Q: A tyrosine one residue from the end of the chain marks this site on the target, a group-specific protein from Bacillaceae.

The target sequence: MNFYIASGLDNKEIVRRVRDRLIAAGHVHTYDWTKNSRAMAVADLRAIGITERDAVKASDVILVLLPGGKGTHIELGIGIGLEKKIHLYSDKEIAVNTATTFYYLDQIDYYYGELESFITYIIDLYA

The starting antibody Fv: VH: QVQLVQSGAEVKKPGASVKVSCKAFGYTFTSFEIHWVRQAPGQGLEWVGWIHPLVGISNYAQKFQGRVTMTRDTSISTAYMELSRLRSDDTAVYYCARRPQSPPAFDIWGQGTMVTVSS VL: DIQMTQSPSSVSASVGDRVTIACRASESVYKLLNWYQQRPGKAPQLLIYAASRLESGVPSRFSGSGSGTDFTLTINSLQPEDFATYYCQQDWKRPTTFGGGTKLEIK

The predicted pose of the binder on its target:
């Protein structure tokens, strides 16, 4: 399957770990934003935004690795609007006062716990 | 022991409402989705909707939109499904079921609640 | 909505037989396909999840296979307690949908 990973910039290590495991399992990473250099101009931001939007659109599955920033939640919103299957990962159960209502929509499969357990779970579902 | 225990059978007239309860035992109620599935006599299984007990957010199959309300009371580990403006074709056994994150399946079911709608 | 088609709608078999039940989805559900057993007058019980994983406590004579759109439940060496109706369910997209069921009758 084609997959996209949405997460915060501080999460590059866990994104690359999930990426590597899913590629090794025979899946296609639609776009690897962890390889992006720092954007220095508005034209660079626009080009990255187009690429990320199109990569979400080309995906069968979106993996949202919390915590995430503005870009992560915009990509979550694009996936919701396109009726994509979304796996929402957190290492801890999300507190009610920090959650958005969008985390609890029909296409969202919420998973919390150890990252390795999540990776194994995804590989099993899409093997 | 993990189980879901539902309220008793109900007999209603067309146009009335019914509220079925589903009490959870032996696990952390707020950590698992509760789904509702119905089965008309001699028929298959039909999904009605679900609620996340932690936040109380619910989603319904389009067929039931506007007639069903799913709620919960976390203090007594109980989920509820209320179906309004009952019709004779709402006659069914109504099940609640737990859906964990793993397995992504209905692993524990309540015993079912027969709701009969007749004139 | 994803349509789930089961075949056959009923099957009659003897103790010790091998029975195969088919389930087809109208679009790919990957391996997000579950099987339930419902004995007469009882709630459904989970047998198999993720197409091929046996739920805890389910006898090893039950097995599931398939991915995408075509799935199979197999019962090896049929036992009298296997008299029941079997349902497949896709949980890839909501609304989650069930097959029409397969009634297994013991001769």

How do they meet?

A: That tyrosine, Tyr126, lies against L:Tyr30, L:Leu32 and L:Trp92, while the heavy chain reaches Tyr104, Asp106, Asp109 and Tyr121. H: and L: mark the antibody's heavy and light chains, target residues have no prefix, and numbering is sequential along each chain. Every structure and outcome here is a computed prediction, not a laboratory measurement.

Q: What does H:P100R do in CDR-H3?

A: This candidate is predicted to bind more tightly, and becomes the best design so far. Neither proline nor arginine touches the target steadily. Contacts shift elsewhere, with H:Trp50 moving its packing from Tyr104 to Leu105 and Asp106, but they don't clearly explain the gain.

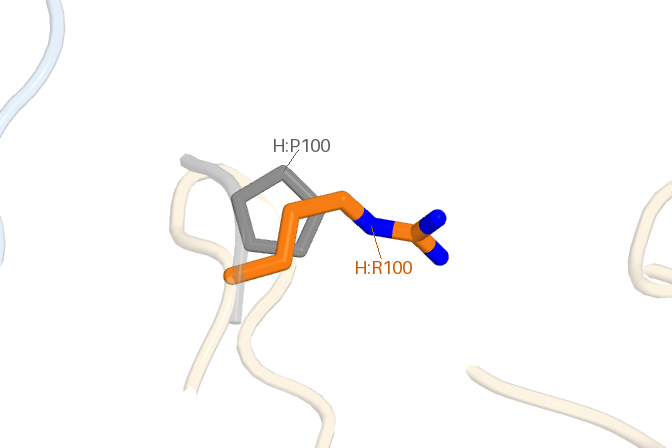
H:P100R, with the old side chain gray and the new orange; target residues, otherwise blue, are too distant to appear. Here and below, any dashes link polar atoms that lie close in one sampled model; a bond that most other predictions lack is treated as absent in the text.

Q: And H:I57F with H:N59Y, in CDR-H2?

A: Predicted binding is weaker. H:Phe57 keeps Thr101 and adds Leu105, but H:Tyr59 only grazes Asp106, which loses its hydrogen bonds to both H:Asn59 and H:Trp50. Extra packing probably cannot replace the carboxylate's polar partners.

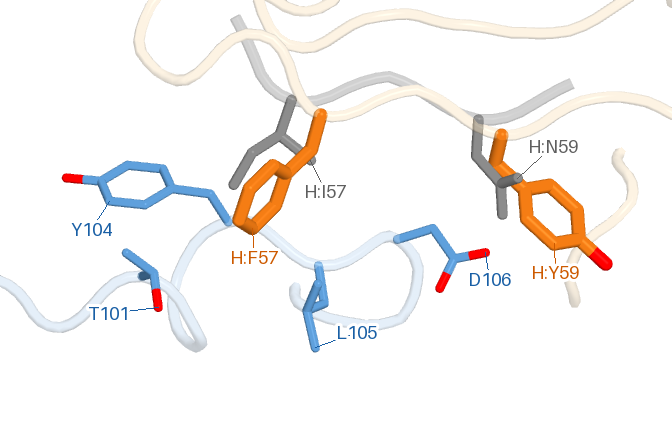
H:I57F and H:N59Y beside Thr101, Tyr104, Leu105 and Asp106.

Q: What about H:Q101Y?

A: Predicted binding is essentially unchanged, so glutamine stays. Tyrosine also rests against Asp109 and Tyr110 but lacks glutamine's hydrogen bond to the Tyr110 backbone. New packing elsewhere may compensate.

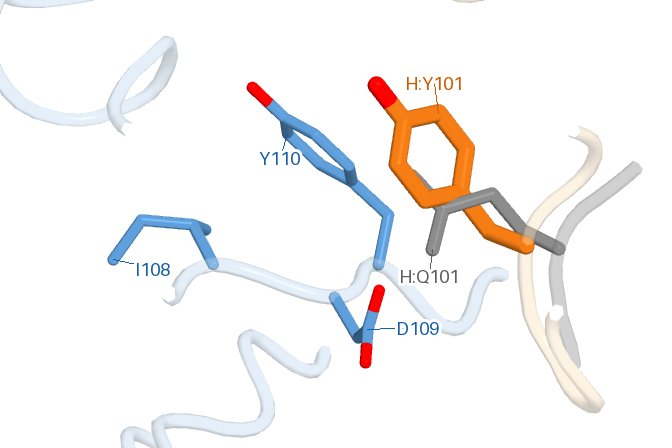
H:Q101Y with Ile108, Asp109 and Tyr110.

Q: How does H:L54E fare with L:R94M?

A: The pair is predicted to bind more weakly. H:Glu54 retains leucine's contact with Val96 but loses Tyr104, while L:Met94 lies against Asp106 as arginine does. Adding charge beside a hydrophobic patch could hurt, as could removing a positive charge near an aspartate.

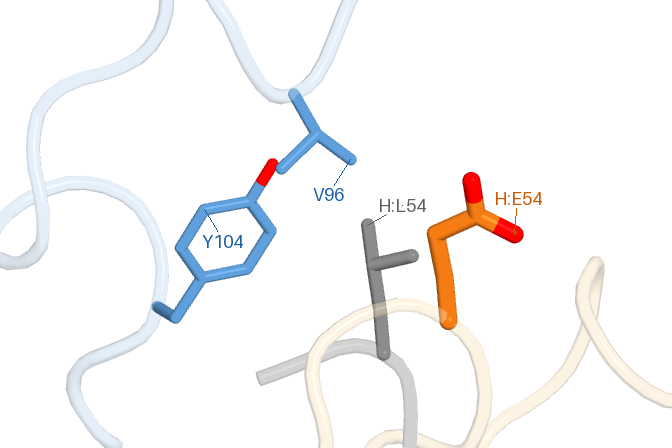
H:L54E beside Val96 and Tyr104.

Q: What happens with H:S102P and L:W92F?

A: Together they are predicted to bind more tightly, and both join H:P100R in the best design so far. H:Pro102 gives up serine's hydrogen bond to the Tyr110 backbone but stays against Tyr111 and Tyr121. In CDR-L3, L:Phe92 loses Val61 while keeping Tyr126 and the backbone hydrogen bond to Lys85. Proline may stiffen its loop, or the smaller ring may fit better; neither substitution can take sole credit.

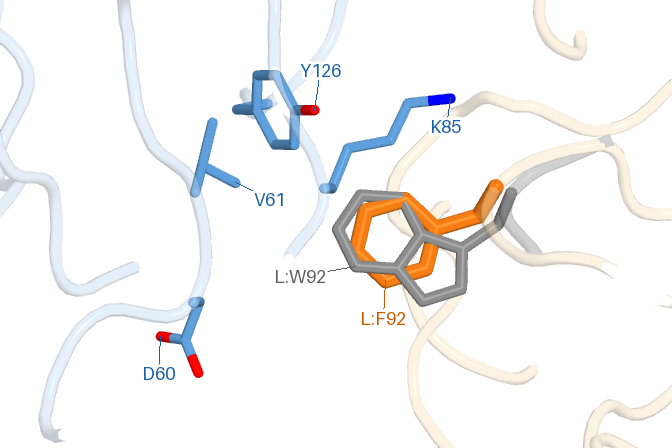
L:W92F among Asp60, Val61, Lys85 and Tyr126.

Q: And H:P103L with L:F92R?

A: Much weaker binding is predicted. H:Leu103 keeps proline's contact with Tyr121 and adds a backbone hydrogen bond there. L:Arg92, however, leaves Lys85 and Tyr126 for the Asp60 backbone. Losing the ring's packing seems the likelier cause.

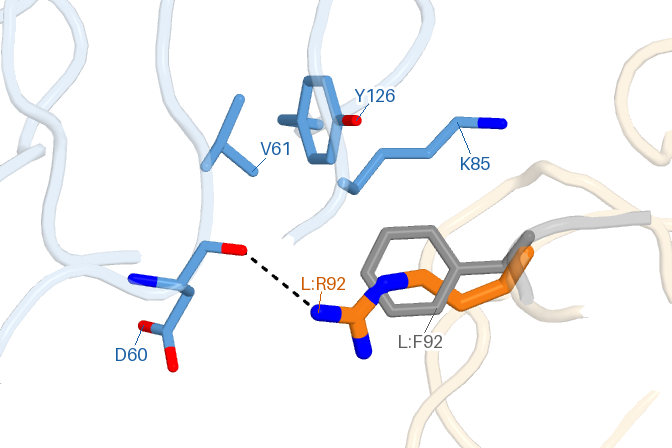
L:F92R with Asp60, Val61, Lys85 and Tyr126.

Q: What of H:I57V alongside L:R94M?

A: This candidate is predicted to bind more weakly. The shorter H:Val57 loses Thr101 and only brushes Tyr104 and Leu105. L:Met94 still meets Asp106, but the hydrogen bond from H:Trp50 to that aspartate disappears. Both candidates carrying L:R94M fall behind, though neither isolates it.

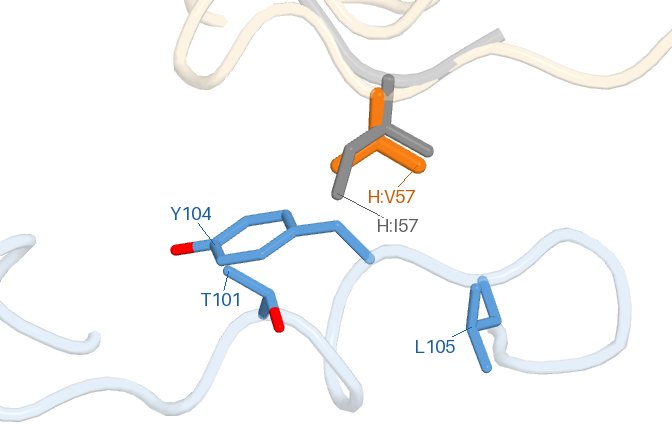
H:I57V near Thr101, Tyr104 and Leu105.

Q: What does L:K93P do?

A: It is predicted to bind far more weakly, with no reliable placement on the target. Lysine only skims Glu83, so that contact explains little. Proline may distort the backbone next to L:Phe92, which hydrogen-bonds to Lys85.

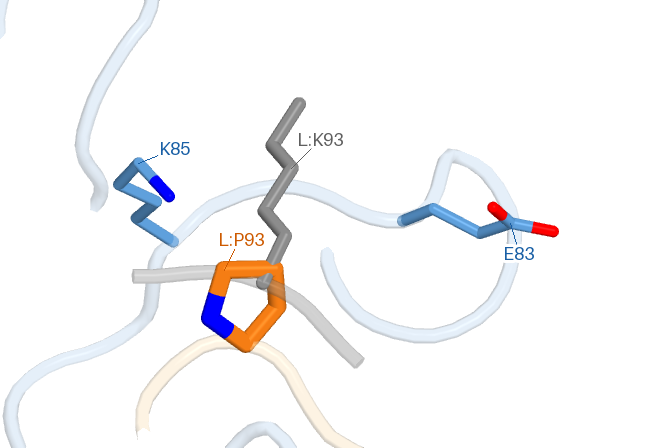
L:K93P near Glu83 and Lys85.

Q: How about H:P103I with L:L32I?

A: Predicted binding is much weaker. H:Ile103 still meets Tyr121, and L:Ile32 still meets Leu125 and Tyr126. Nearby, though, H:Gln101 loses Asp109 and Tyr110, and L:Lys31 loses its salt bridge to Asp124. Isoleucine branches close to the backbone, which may displace either loop.

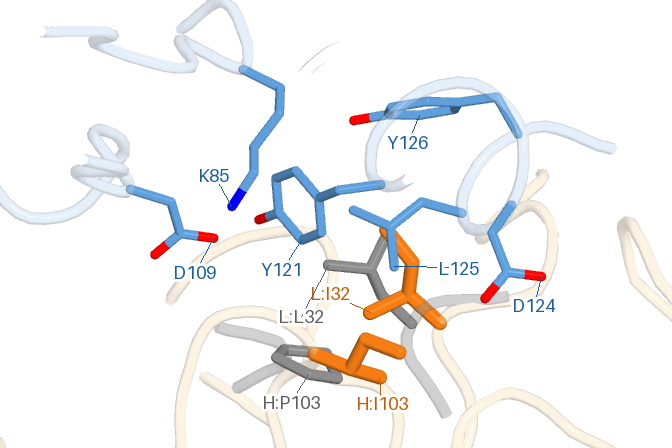
L:L32I and H:P103I with Tyr121, Asp124, Leu125 and Tyr126.

Q: And L:Y30V with L:F92M?

A: These are predicted to weaken binding. L:Val30 keeps Tyr126 and trades Met1 for Leu125, while L:Met92 holds Lys85 but loses Tyr126. The backbone hydrogen bond between L:Lys31 and Leu125 also goes. The two rings probably fill this corner better.

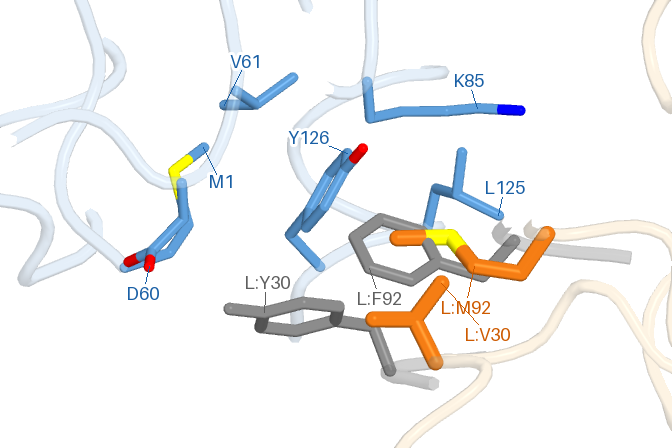
L:F92M and L:Y30V with Met1, Lys85, Leu125 and Tyr126.

Q: What about L:Y30L alone?

A: That candidate is predicted to bind far more weakly. Leucine keeps Tyr126 but loses Met1; L:Lys31 again loses its backbone bond, and L:Phe92 slips off Tyr126. This suggests that tyrosine supports the surrounding contacts in a way hydrophobicity alone cannot.

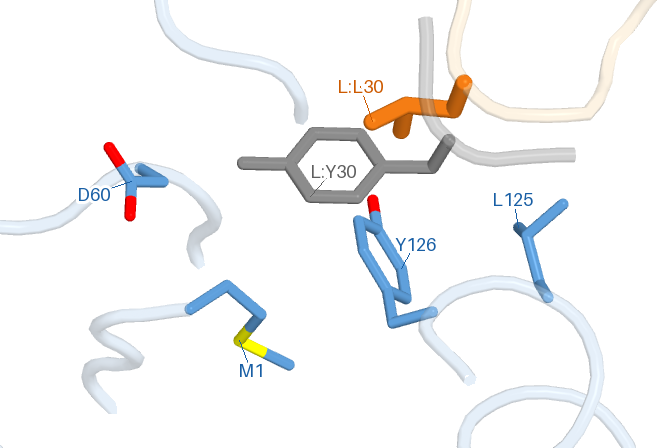
L:Y30L beside Met1, Asp60, Leu125 and Tyr126.

Q: And L:L32K, also in CDR-L1?

A: The prediction is much weaker binding, without a dependable arrangement of the complex. Leucine sits against Leu125 and Tyr126, a largely nonpolar surface where burying lysine's charge is probably costly.

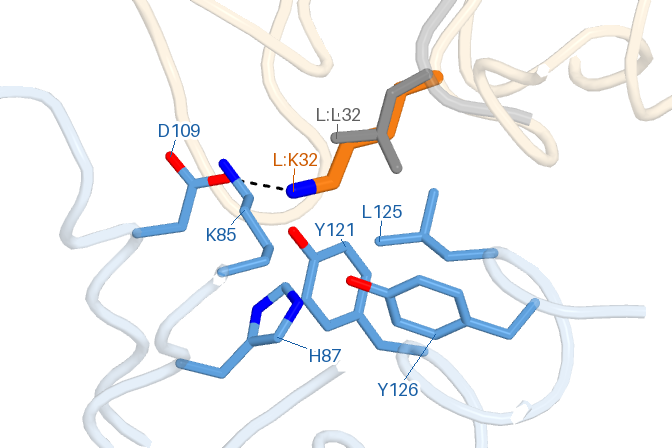
L:L32K near Lys85, Tyr121, Leu125 and Tyr126.

Q: What comes of L:F92I with L:K93N?

A: With both, the antibody is predicted to bind more weakly. L:Ile92 keeps Lys85 but loses Tyr126, as methionine does, and L:Asn93 drops lysine's faint touch on Glu83. The missing ring plausibly matters more.

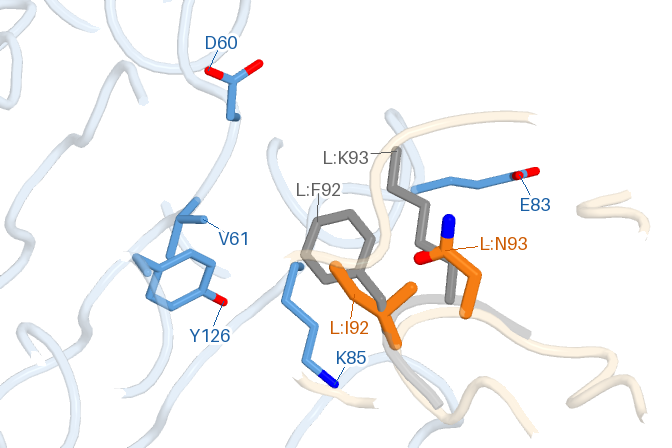
L:F92I and L:K93N with Glu83, Lys85 and Tyr126.

Q: How does H:V55I compare?

A: It is predicted to bind about equally well, so valine stays. Both side chains lean on Tyr104, and the extra carbon finds no new partner.

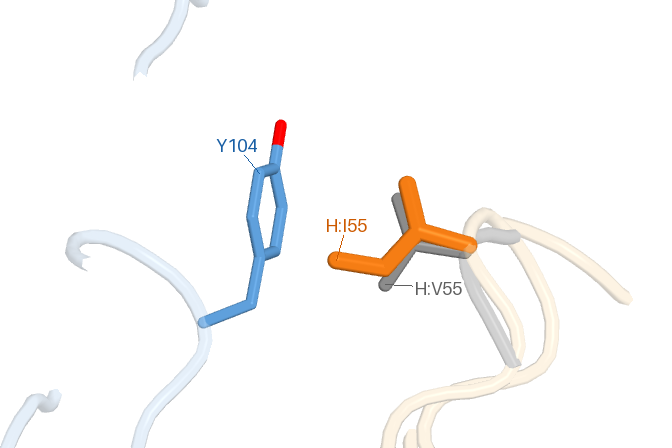
H:V55I beside Tyr104.

Q: What about H:Q101R with L:F92Y?

A: This pair is predicted to bind much more weakly. H:Arg101 still hydrogen-bonds to Tyr110, but loses glutamine's hold on that residue's backbone and on Asp109. L:Tyr92 retains Lys85 yet loses Tyr126, so a ring does not guarantee that contact. Either substitution could be responsible.

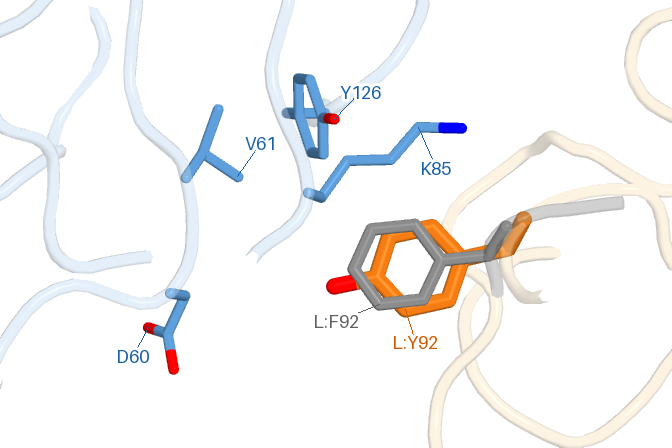
L:F92Y among Asp60, Val61, Lys85 and Tyr126.

Q: And L:F92E by itself?

A: Far weaker binding is predicted. Glutamate preserves the backbone hydrogen bond to Lys85 but loses the packing against Lys85 and Tyr126, and forms no salt bridge. The position appears to need nonpolar surface more than a charge opposite the lysine.

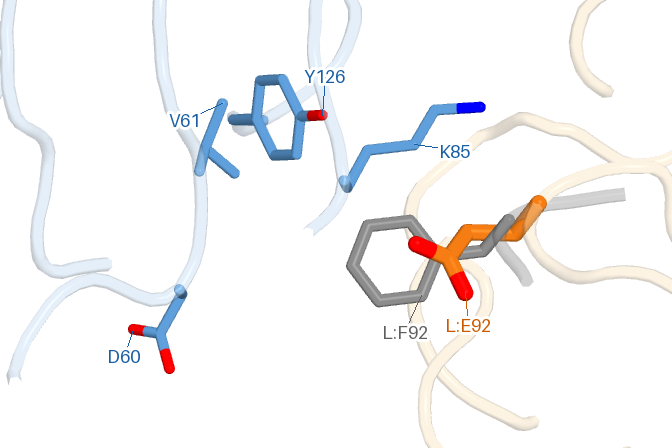
L:F92E with Asp60, Val61, Lys85 and Tyr126.

Q: Which design comes out best overall?

A: The one carrying H:P100R, H:S102P and L:W92F. It is predicted to bind far more tightly than the start, with a confidently modelled interface.

Its sequence: VH: QVQLVQSGAEVKKPGASVKVSCKAFGYTFTSFEIHWVRQAPGQGLEWVGWIHPLVGISNYAQKFQGRVTMTRDTSISTAYMELSRLRSDDTAVYYCARRRQPPPAFDIWGQGTMVTVSS VL: DIQMTQSPSSVSASVGDRVTIACRASESVYKLLNWYQQRPGKAPQLLIYAASRLESGVPSRFSGSGSGTDFTLTINSLQPEDFATYYCQQDFKRPTTFGGGTKLEIK

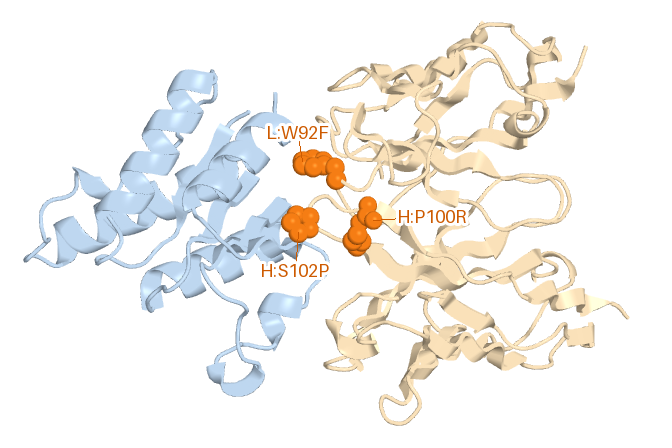
The final complex, with the target pale blue, the antibody pale orange and the substituted side chains as orange spheres.

Q: What does this target want from a binder?

A: Around Leu125 and Tyr126, the predictions favor aromatic and hydrophobic packing from L:Tyr30, L:Leu32 and L:Phe92. Backbone hydrogen bonds to Lys85 and Leu125 flank that cluster, as do salt bridges from L:Lys31 and L:Arg53 to Asp124.

In the heavy chain, they favor H:Arg100, despite its lack of steady contact, and retain H:Pro102 and H:Pro103 against Tyr121, H:Arg99 paired with Asp109, and the hydrogen-bond donors H:Trp50 and H:Asn59 at Asp106. Nonpolar side chains cover Val96, Thr101 and Tyr104, and H:Val55 and H:Gln101 allow some latitude.

The predictions argue most clearly against lysine at L:32, glutamate at L:92, leucine at L:30 and proline at L:93. They favor keeping the cluster around Tyr126 uncharged, with its rings and backbone shape intact.